Designing a nanobody against a TerB family protein

The target is a bacterial TerB family tellurite resistance protein.

Target sequence: MNATDELMIRFYQHLGELFYAVAKADKVVRKEEERTLKAIISEEWLDLEDTEDEFHTDAAYQIESVFDALNDSDSEAEHWFEDFKLFKESHEQLFTPKVKELIMRTANSIASSFSGTNKSELDMLLRLELLLK

Starting nanobody, numbered sequentially along its chain: EVQLVESGGGQVETGGSLRLSCQASGSTDSIFFSAWFRQRPGKEREFVATITKSGDITTYGSSVKGRFTISRDNAKSTVYLQMNSLKPEDTAVYYCYADLLFGHSWGQGTQVTVSS

Structure prediction before any mutation:
């Protein structure tokens, strides 16, 4: 696996951190949020580009792998948002307008997959929008 | 766990050069990429440079591109920042950063002061 493939895998892994932070913003990750993320990965993220991991699986599944690992550990949301922010700030070239749009659509879908978006999720989405502006 | 220790900071005149070092210890094989950030007086922390584990990909912040060079020596678990053509605006605390699978590590920072 070359250096560019390794970077794309880290990109997807940091997206897993971000989407976990959105889902965990009110301290509870709901089954609906998990299902929504997994559906969006299969519908949109797999088509973004062709990188594969070492097992010849689409690298975009790393979003789900990291999300699940963080959810299993019951980790705090703020730490992972900050970790994503540092990655984005050091790799601006990966965050094209198309990628930013897909990130925002995914985050909004997660936040609204349960009846209405609560205040904690809205605050997280506003912070994300500002980060990606 | 990874611990990072910066060195090489100090005072230098405008137009001068400094070389910062960041030595990693602990589970250094778990580092995916390394970076330098800096915090100028009264400003938010900002990105300076990043380098992948292999050293094949480097990226620079716009204010330092062409003047600063990031490099690494994997045998010594050390990342370097060569800072040339220094300006007073480069005065800051410089922090080493390491990307890990689940999180990151920061050094304690090293002060760089560029006098006119």
């Amino acid at each position: 696996m070359n250096a560019t493939d390794e970077l794309m895998i880290r990109f997807y892994q940091h997206l897993g951190e971000l989407f976990y932070a959105v889902a965990k913003a009110d301290k509870v990750v709901r089954k609906e949020e998990e299902r929504t993320l997994k559906a969006i990965i299969s519908e949109e993220w797999l088509d973004l580009e062709d990188t594969e991991d070492e097992f010849h699986t689409d690298a975009a599944y790393q979003i789900e792998s990291v999300f699940d690992a963080l959810n299993d550990s019951d980790s705090e949301a703020e730490h992972w948002f900050e970790d994503f922010k540092l990655f984005k700030e050091s790799h601006e070239q990966l965050f094209t307008p198309k990628v930013k749009e897909l990130i925002m659509r995914t985050a909004n879908s997660i936040a609204s997959s349960f009846s209405g978006t609560n205040k904690s999720e809205l605050d997280m989405l506003l912070r994300l929008e500002l980060l990606l502006k | 766990e990874v611990q990072l220790v910066e060195s090489g900071g100090g005072q230098v005149e405008t137009g001068g050069s400094l070389r910062l070092s960041c030595q990693a210890s602990g589970s250094t094989d778990s580092i995916f990429f390394s970076a330098w950030f800096r915090q100028r007086p009264g400003k938010e922390r900002e990105f300076v440079a990043t380098i992948t584990k292999s050293g094949d990909i480097t990226t620079y912040g716009s204010s330092v591109k062409g003047r600063f060079t990031i490099s690494r020596d994997n045998a010594k678990s050390t990342v370097y920042l060569q800072m040339n053509s220094l300006k007073p605006e480069d005065t800051a605390v410089y922090y080493c950063y390491a990307d890990l699978l689940f999180g990151h590590s920061w050094g304690q920072g090293t002060q760089v002061t560029v006098s006119s």

All structures and binding outcomes here are computed predictions, not measurements.

Is complex formation favoured or disfavoured by F32Y/F102G? Prediction: disfavoured. In CDR1, tyrosine rests against target R10 as phenylalanine did. In CDR3, F102 lay against target V66, A69, L70 and W80, whereas glycine only grazes W80. Binder R45 gains a salt bridge to target E82, but uncovering that hydrophobic patch probably costs more. The starting design stays.

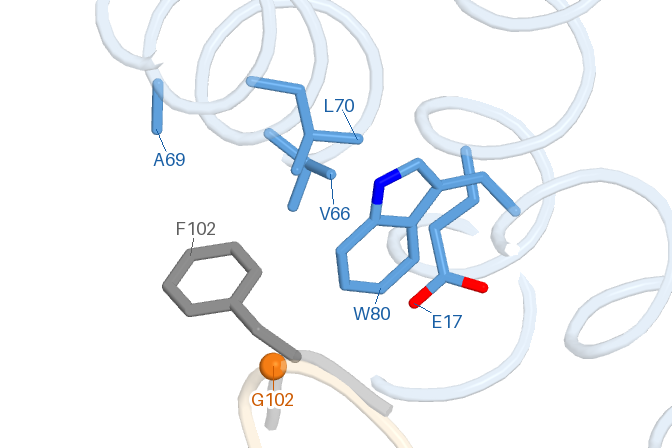
F102G near target V66, A69, L70 and W80, with the old side chain gray, the new one orange and target residues blue. The close-ups each come from a single predicted structure, whose polar contacts are dashed; a bond that most other predictions lack is treated as absent in the text.

True or false: compared with the best design so far, D99R changes binding very little. Prediction: false; binding deteriorates sharply. D99, in CDR3, forms a salt bridge with target R10 and a hydrogen bond to target H14, despite lying near the like-charged target D83. The variant has no reliable pose, but arginine would plausibly replace attraction to R10 with repulsion.

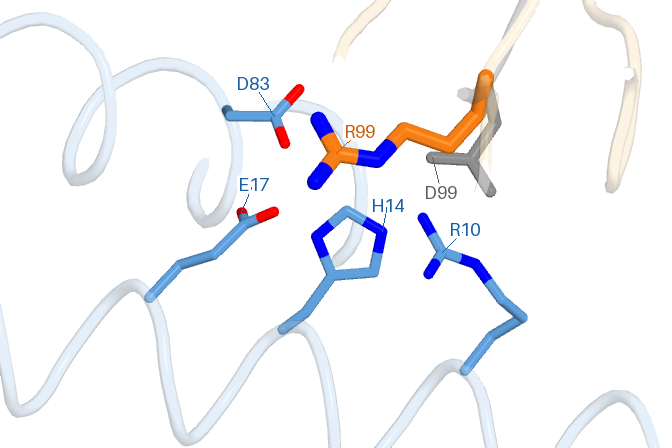
D99R laid onto the earlier design's pose, near target R10, H14, E17 and D83.

Does I57Q/H104G cost anything in binding? Prediction: yes, a great deal. I57, in CDR2, touches target A3, while H104, in CDR3, hydrogen bonds to target D83 and leans on D83 and L86. The variant cannot be placed with confidence. Either the new polarity at 57 or the missing ring at 104 could be responsible.

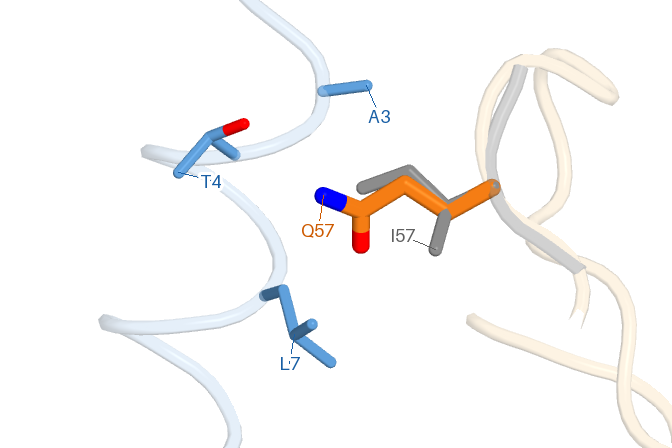
I57Q laid onto the earlier design's pose, near target A3, T4 and L7.

Does F32Q/F33Q favour or disfavour the complex? Prediction: it strongly disfavours it, leaving no trustworthy pose. These CDR1 rings cover target R10 and target F87 and H91, respectively. Flexible, polar glutamines probably cannot supply the same flat packing surfaces, though the two edits cannot be judged separately.

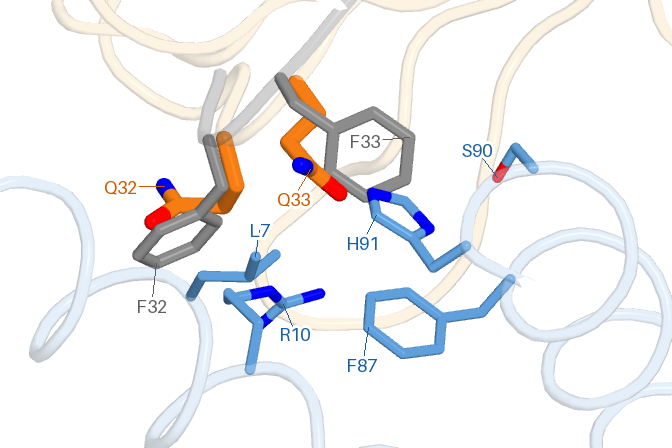
F32Q/F33Q near target L7, R10, F87, S90 and H91.

True or false: G103P makes little difference to binding. Prediction: false; binding falls steeply, and the pose becomes uncertain. G103 only skims target E17, H79, W80 and D83, but it sits between two CDR3 contact residues, F102 and H104. Proline may crowd the target or forbid the backbone shape that positions them.

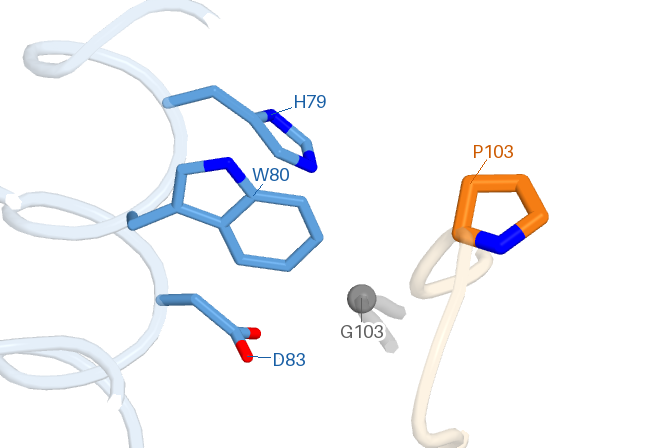
G103P laid onto the earlier design's pose, near target H79, W80 and D83.

Is any binding lost with F32W/D99Q? Prediction: yes, much of it, and no dependable pose emerges. Both original binder residues engage target R10. Glutamine can hydrogen bond but cannot form the salt bridge, and tryptophan needs more room than phenylalanine. Either change could explain the loss.

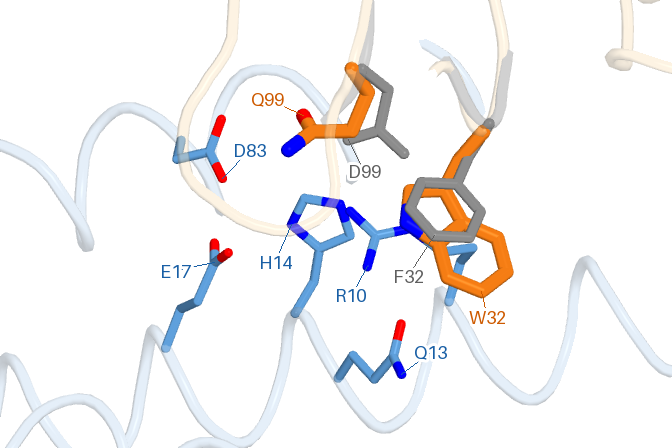
F32W/D99Q laid onto the earlier design's pose, near target R10, Q13, H14, E17 and D83.

Is complex formation favoured or disfavoured by T59N? Prediction: favoured. In CDR2, threonine merely brushes target S90 and Q93, while asparagine hydrogen bonds to Q93. Its amide reaches a little farther and can both donate and accept hydrogen bonds, which seems to suit this polar spot. T59N is carried forward.

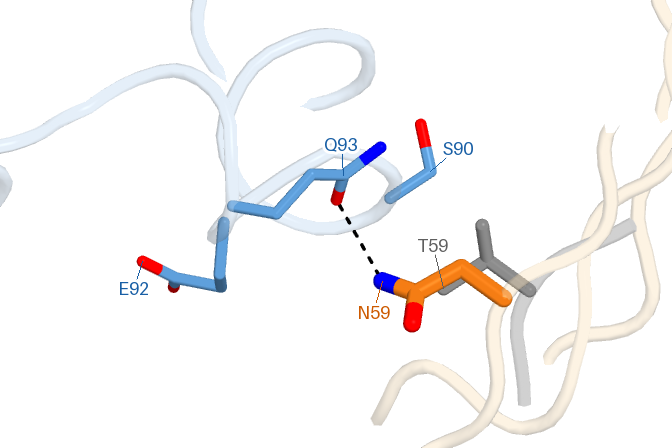
T59N near target S90, E92 and Q93.

True or false: F33Q/I57V leaves binding nearly unchanged. Prediction: false; it weakens greatly. Glutamine at 33 touches and hydrogen bonds to target H91 but gives up target F87. Isoleucine at 57 reaches target A3, T4 and L7 in the best design so far, whereas the shorter valine holds no lasting contact. One hydrogen bond apparently cannot repay the combined loss of nonpolar packing.

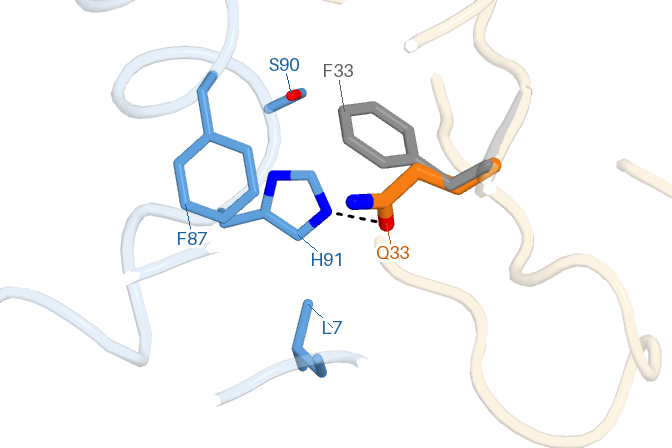
F33Q near target L7, F87, S90 and H91.

Does F33H cost anything in binding? Prediction: yes, binding weakens. Histidine meets target F87 and H91 just as phenylalanine does, so the contacts alone do not explain the result. A smaller, more polar ring may be less suited to burial here.

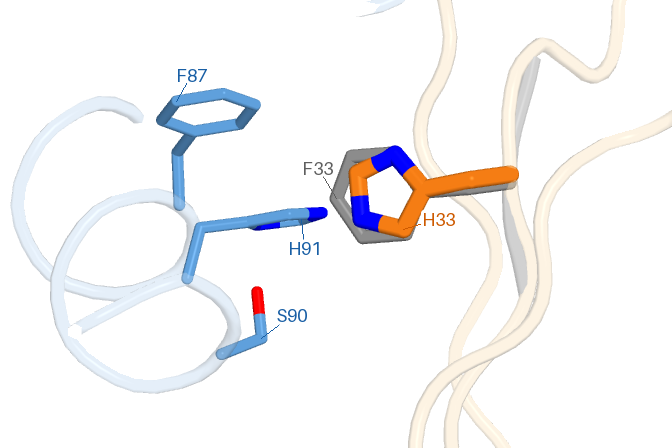
F33H near target F87, S90 and H91.

Is the complex helped or hindered by L100S? Prediction: severely hindered, with no credible pose. L100, in CDR3, hydrogen bonds to target R10 through its backbone, which serine could also do in principle. The contact therefore leaves the loss unexplained, though a bulky hydrophobic side chain may help hold the loop in shape.

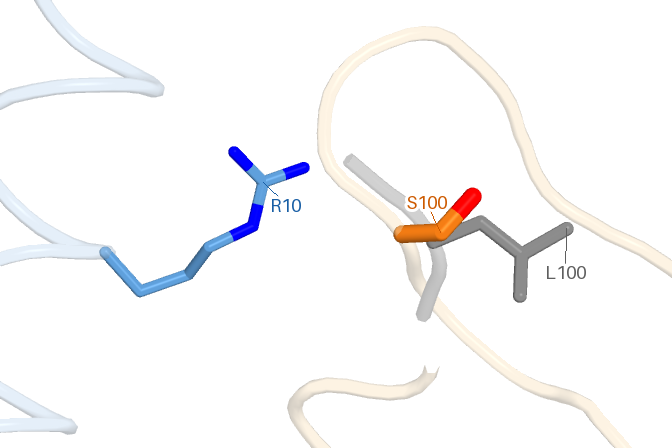
L100S near target R10.

True or false: F33W/D99E has little effect on binding. Prediction: false; binding deteriorates badly, and the pose is unresolved. Both edits keep the chemical class but add size. Tryptophan may crowd target F87 and H91, or the longer acid may miss the geometry D99 has with target R10 and H14.

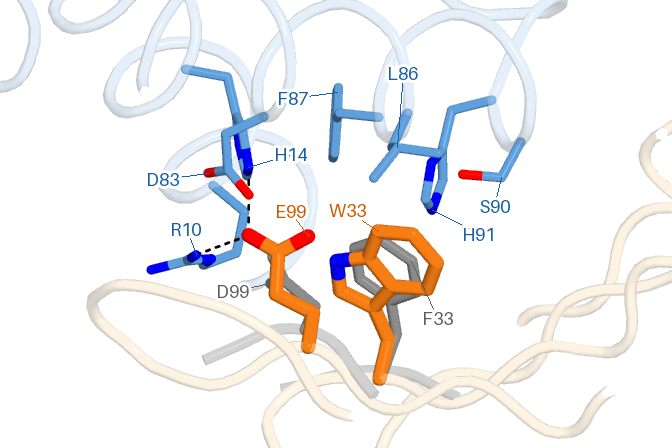
F33W/D99E near target R10, H14, D83, L86, F87, S90 and H91.

Does T50G/K53R, in CDR2, come at a cost in binding? Prediction: no, it gains binding. Glycine gives up threonine's packing against target S90 and H91, while arginine forms a salt bridge with target E6 where lysine had no stable partner. Binder F33 trades target F87 for S90, and binder N59 gains a hydrogen bond to the S90 backbone. The salt bridge and a closer fit may both contribute. Both edits are kept.

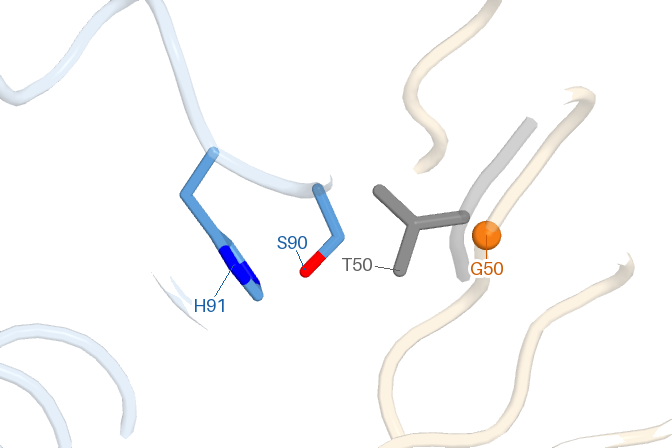
T50G near target S90 and H91.

Is complex formation favoured or disfavoured by Y97D/G103A, in CDR3? Prediction: strongly disfavoured. Aspartate loses tyrosine's contact with target L86, and alanine grazes only target D83, where glycine also skimmed H79 and W80. Binder F102 picks up target V66, but binder D99 loses its hydrogen bond to target H14 and binder R45 its salt bridge to target E82. A new negative charge near an acidic surface, or a disturbed loop, could be the cause.

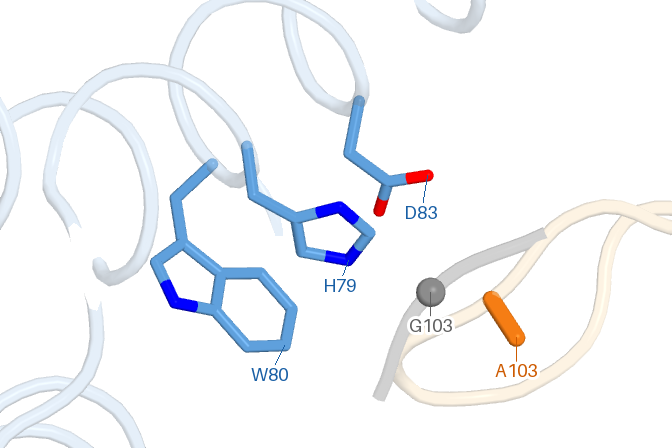
G103A near target H79, W80 and D83.

True or false: I57M barely alters binding. Prediction: false; binding declines. Methionine touches target A3 and L7 as isoleucine does, and binder L101 even gains a backbone hydrogen bond to target R10. These contacts do not account for the decline, though the stiffer, branched isoleucine may fit better.

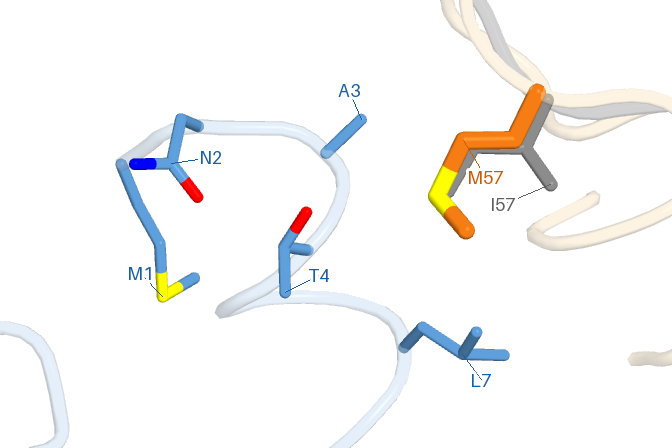
I57M near target M1, N2, A3, T4 and L7.

Is there a binding penalty for N59K? Prediction: yes, a large one, and the variant finds no convincing pose. N59 hydrogen bonds to target Q93 and the backbone of target S90. Lysine is longer, charged and able only to donate hydrogen bonds, so it probably cannot reproduce that arrangement.

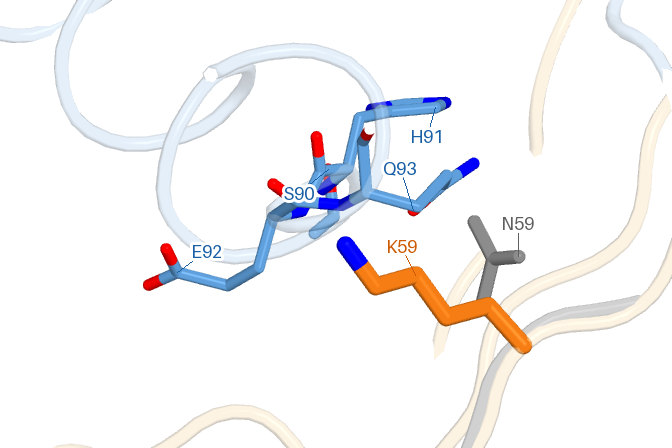
N59K laid onto the earlier design's pose, near target S90, H91, E92 and Q93.

Does S34T/Y97N favour or disfavour the complex? Prediction: it favours it. Position 34, in CDR1, makes no sustained target contact before or after, and asparagine at 97 only brushes the target L86 that tyrosine lay against. Binder H104 gains a backbone hydrogen bond to target D83, while binder F33 loses target S90 and binder R45 loses target E82. The benefit may be indirect, through the seating of CDR3, and neither edit can take sole credit. Both are carried forward.

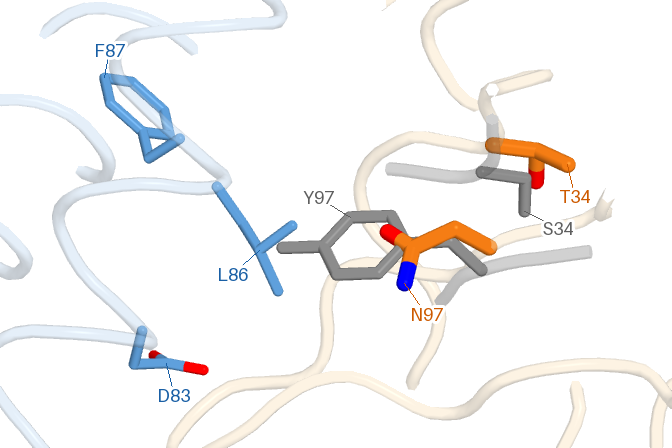
S34T/Y97N near target D83, L86 and F87.

True or false: F33Y/L100F changes binding very little. Prediction: true. Tyrosine stays against target H91 and adds a hydrogen bond to the backbone of target S90, while phenylalanine at 100 keeps the backbone bond to target R10. Binder F102 gains target A69, but binder H104 loses its backbone bond to target D83. Gains and losses seem to balance, and the pair is not adopted.

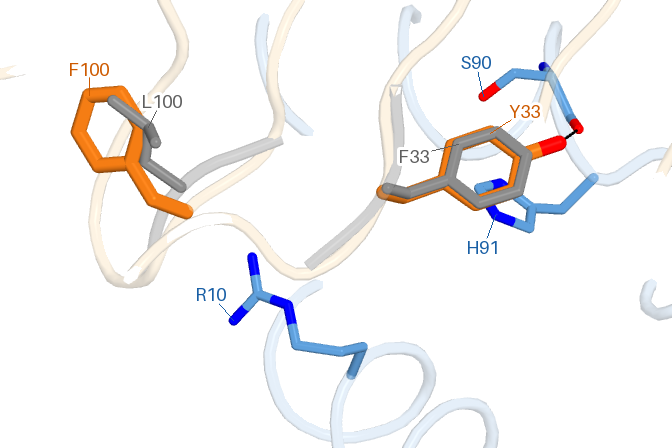
F33Y/L100F near target R10, S90 and H91.

The best design overall carries S34T/T50G/K53R/N59 in place of the starting residues at 34, 50, 53 and 59, together with Y97N. It has a confidently modelled interface and is predicted to bind far better than the start.

Final sequence: EVQLVESGGGQVETGGSLRLSCQASGSTDSIFFTAWFRQRPGKEREFVAGITRSGDITNYGSSVKGRFTISRDNAKSTVYLQMNSLKPEDTAVYYCNADLLFGHSWGQGTQVTVSS

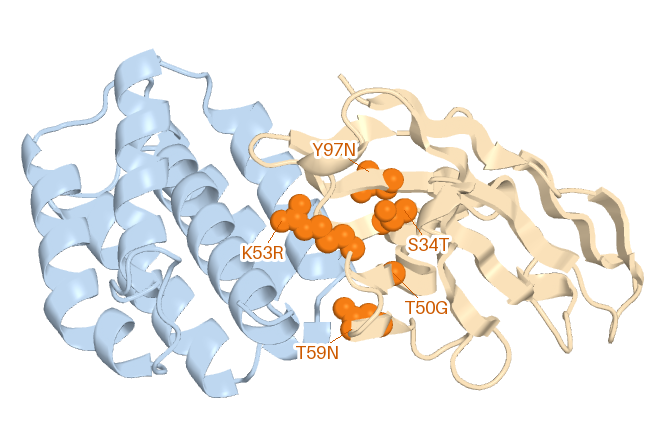
The final complex, with the target pale blue, the binder pale orange and side chains that differ from the start as orange spheres.

Against this target, the predictions favor a precisely fitted CDR3. That means aspartate at 99 for target R10 and H14, a bulky hydrophobic residue at 100, phenylalanine at 102 on target V66, L70 and W80, glycine at 103, and histidine at 104 for target D83 and L86. In CDR1 they favor phenylalanine at 32 against target E6 and R10, and phenylalanine, or perhaps tyrosine, at 33 against target H91. Framework F37 and W106 cover target L86, and framework F47 meets target E89 and S90, though none of the three was varied.

In CDR2 the predictions favor isoleucine at 57 beside target A3, asparagine at 59 bonding to target S90, H91 and Q93, and arginine at 53 for target E6, accompanied by glycine at 50. Threonine at 34 and asparagine at 97 are favored as a pair.

The clearest changes to avoid, each predicted to weaken binding on its own, are histidine at 33, methionine at 57, lysine at 59, arginine at 99, serine at 100 and proline at 103. Removing the rings at 32, 33, 102 or 104, or placing an acid at 97, also looks risky, although the evidence comes from paired edits.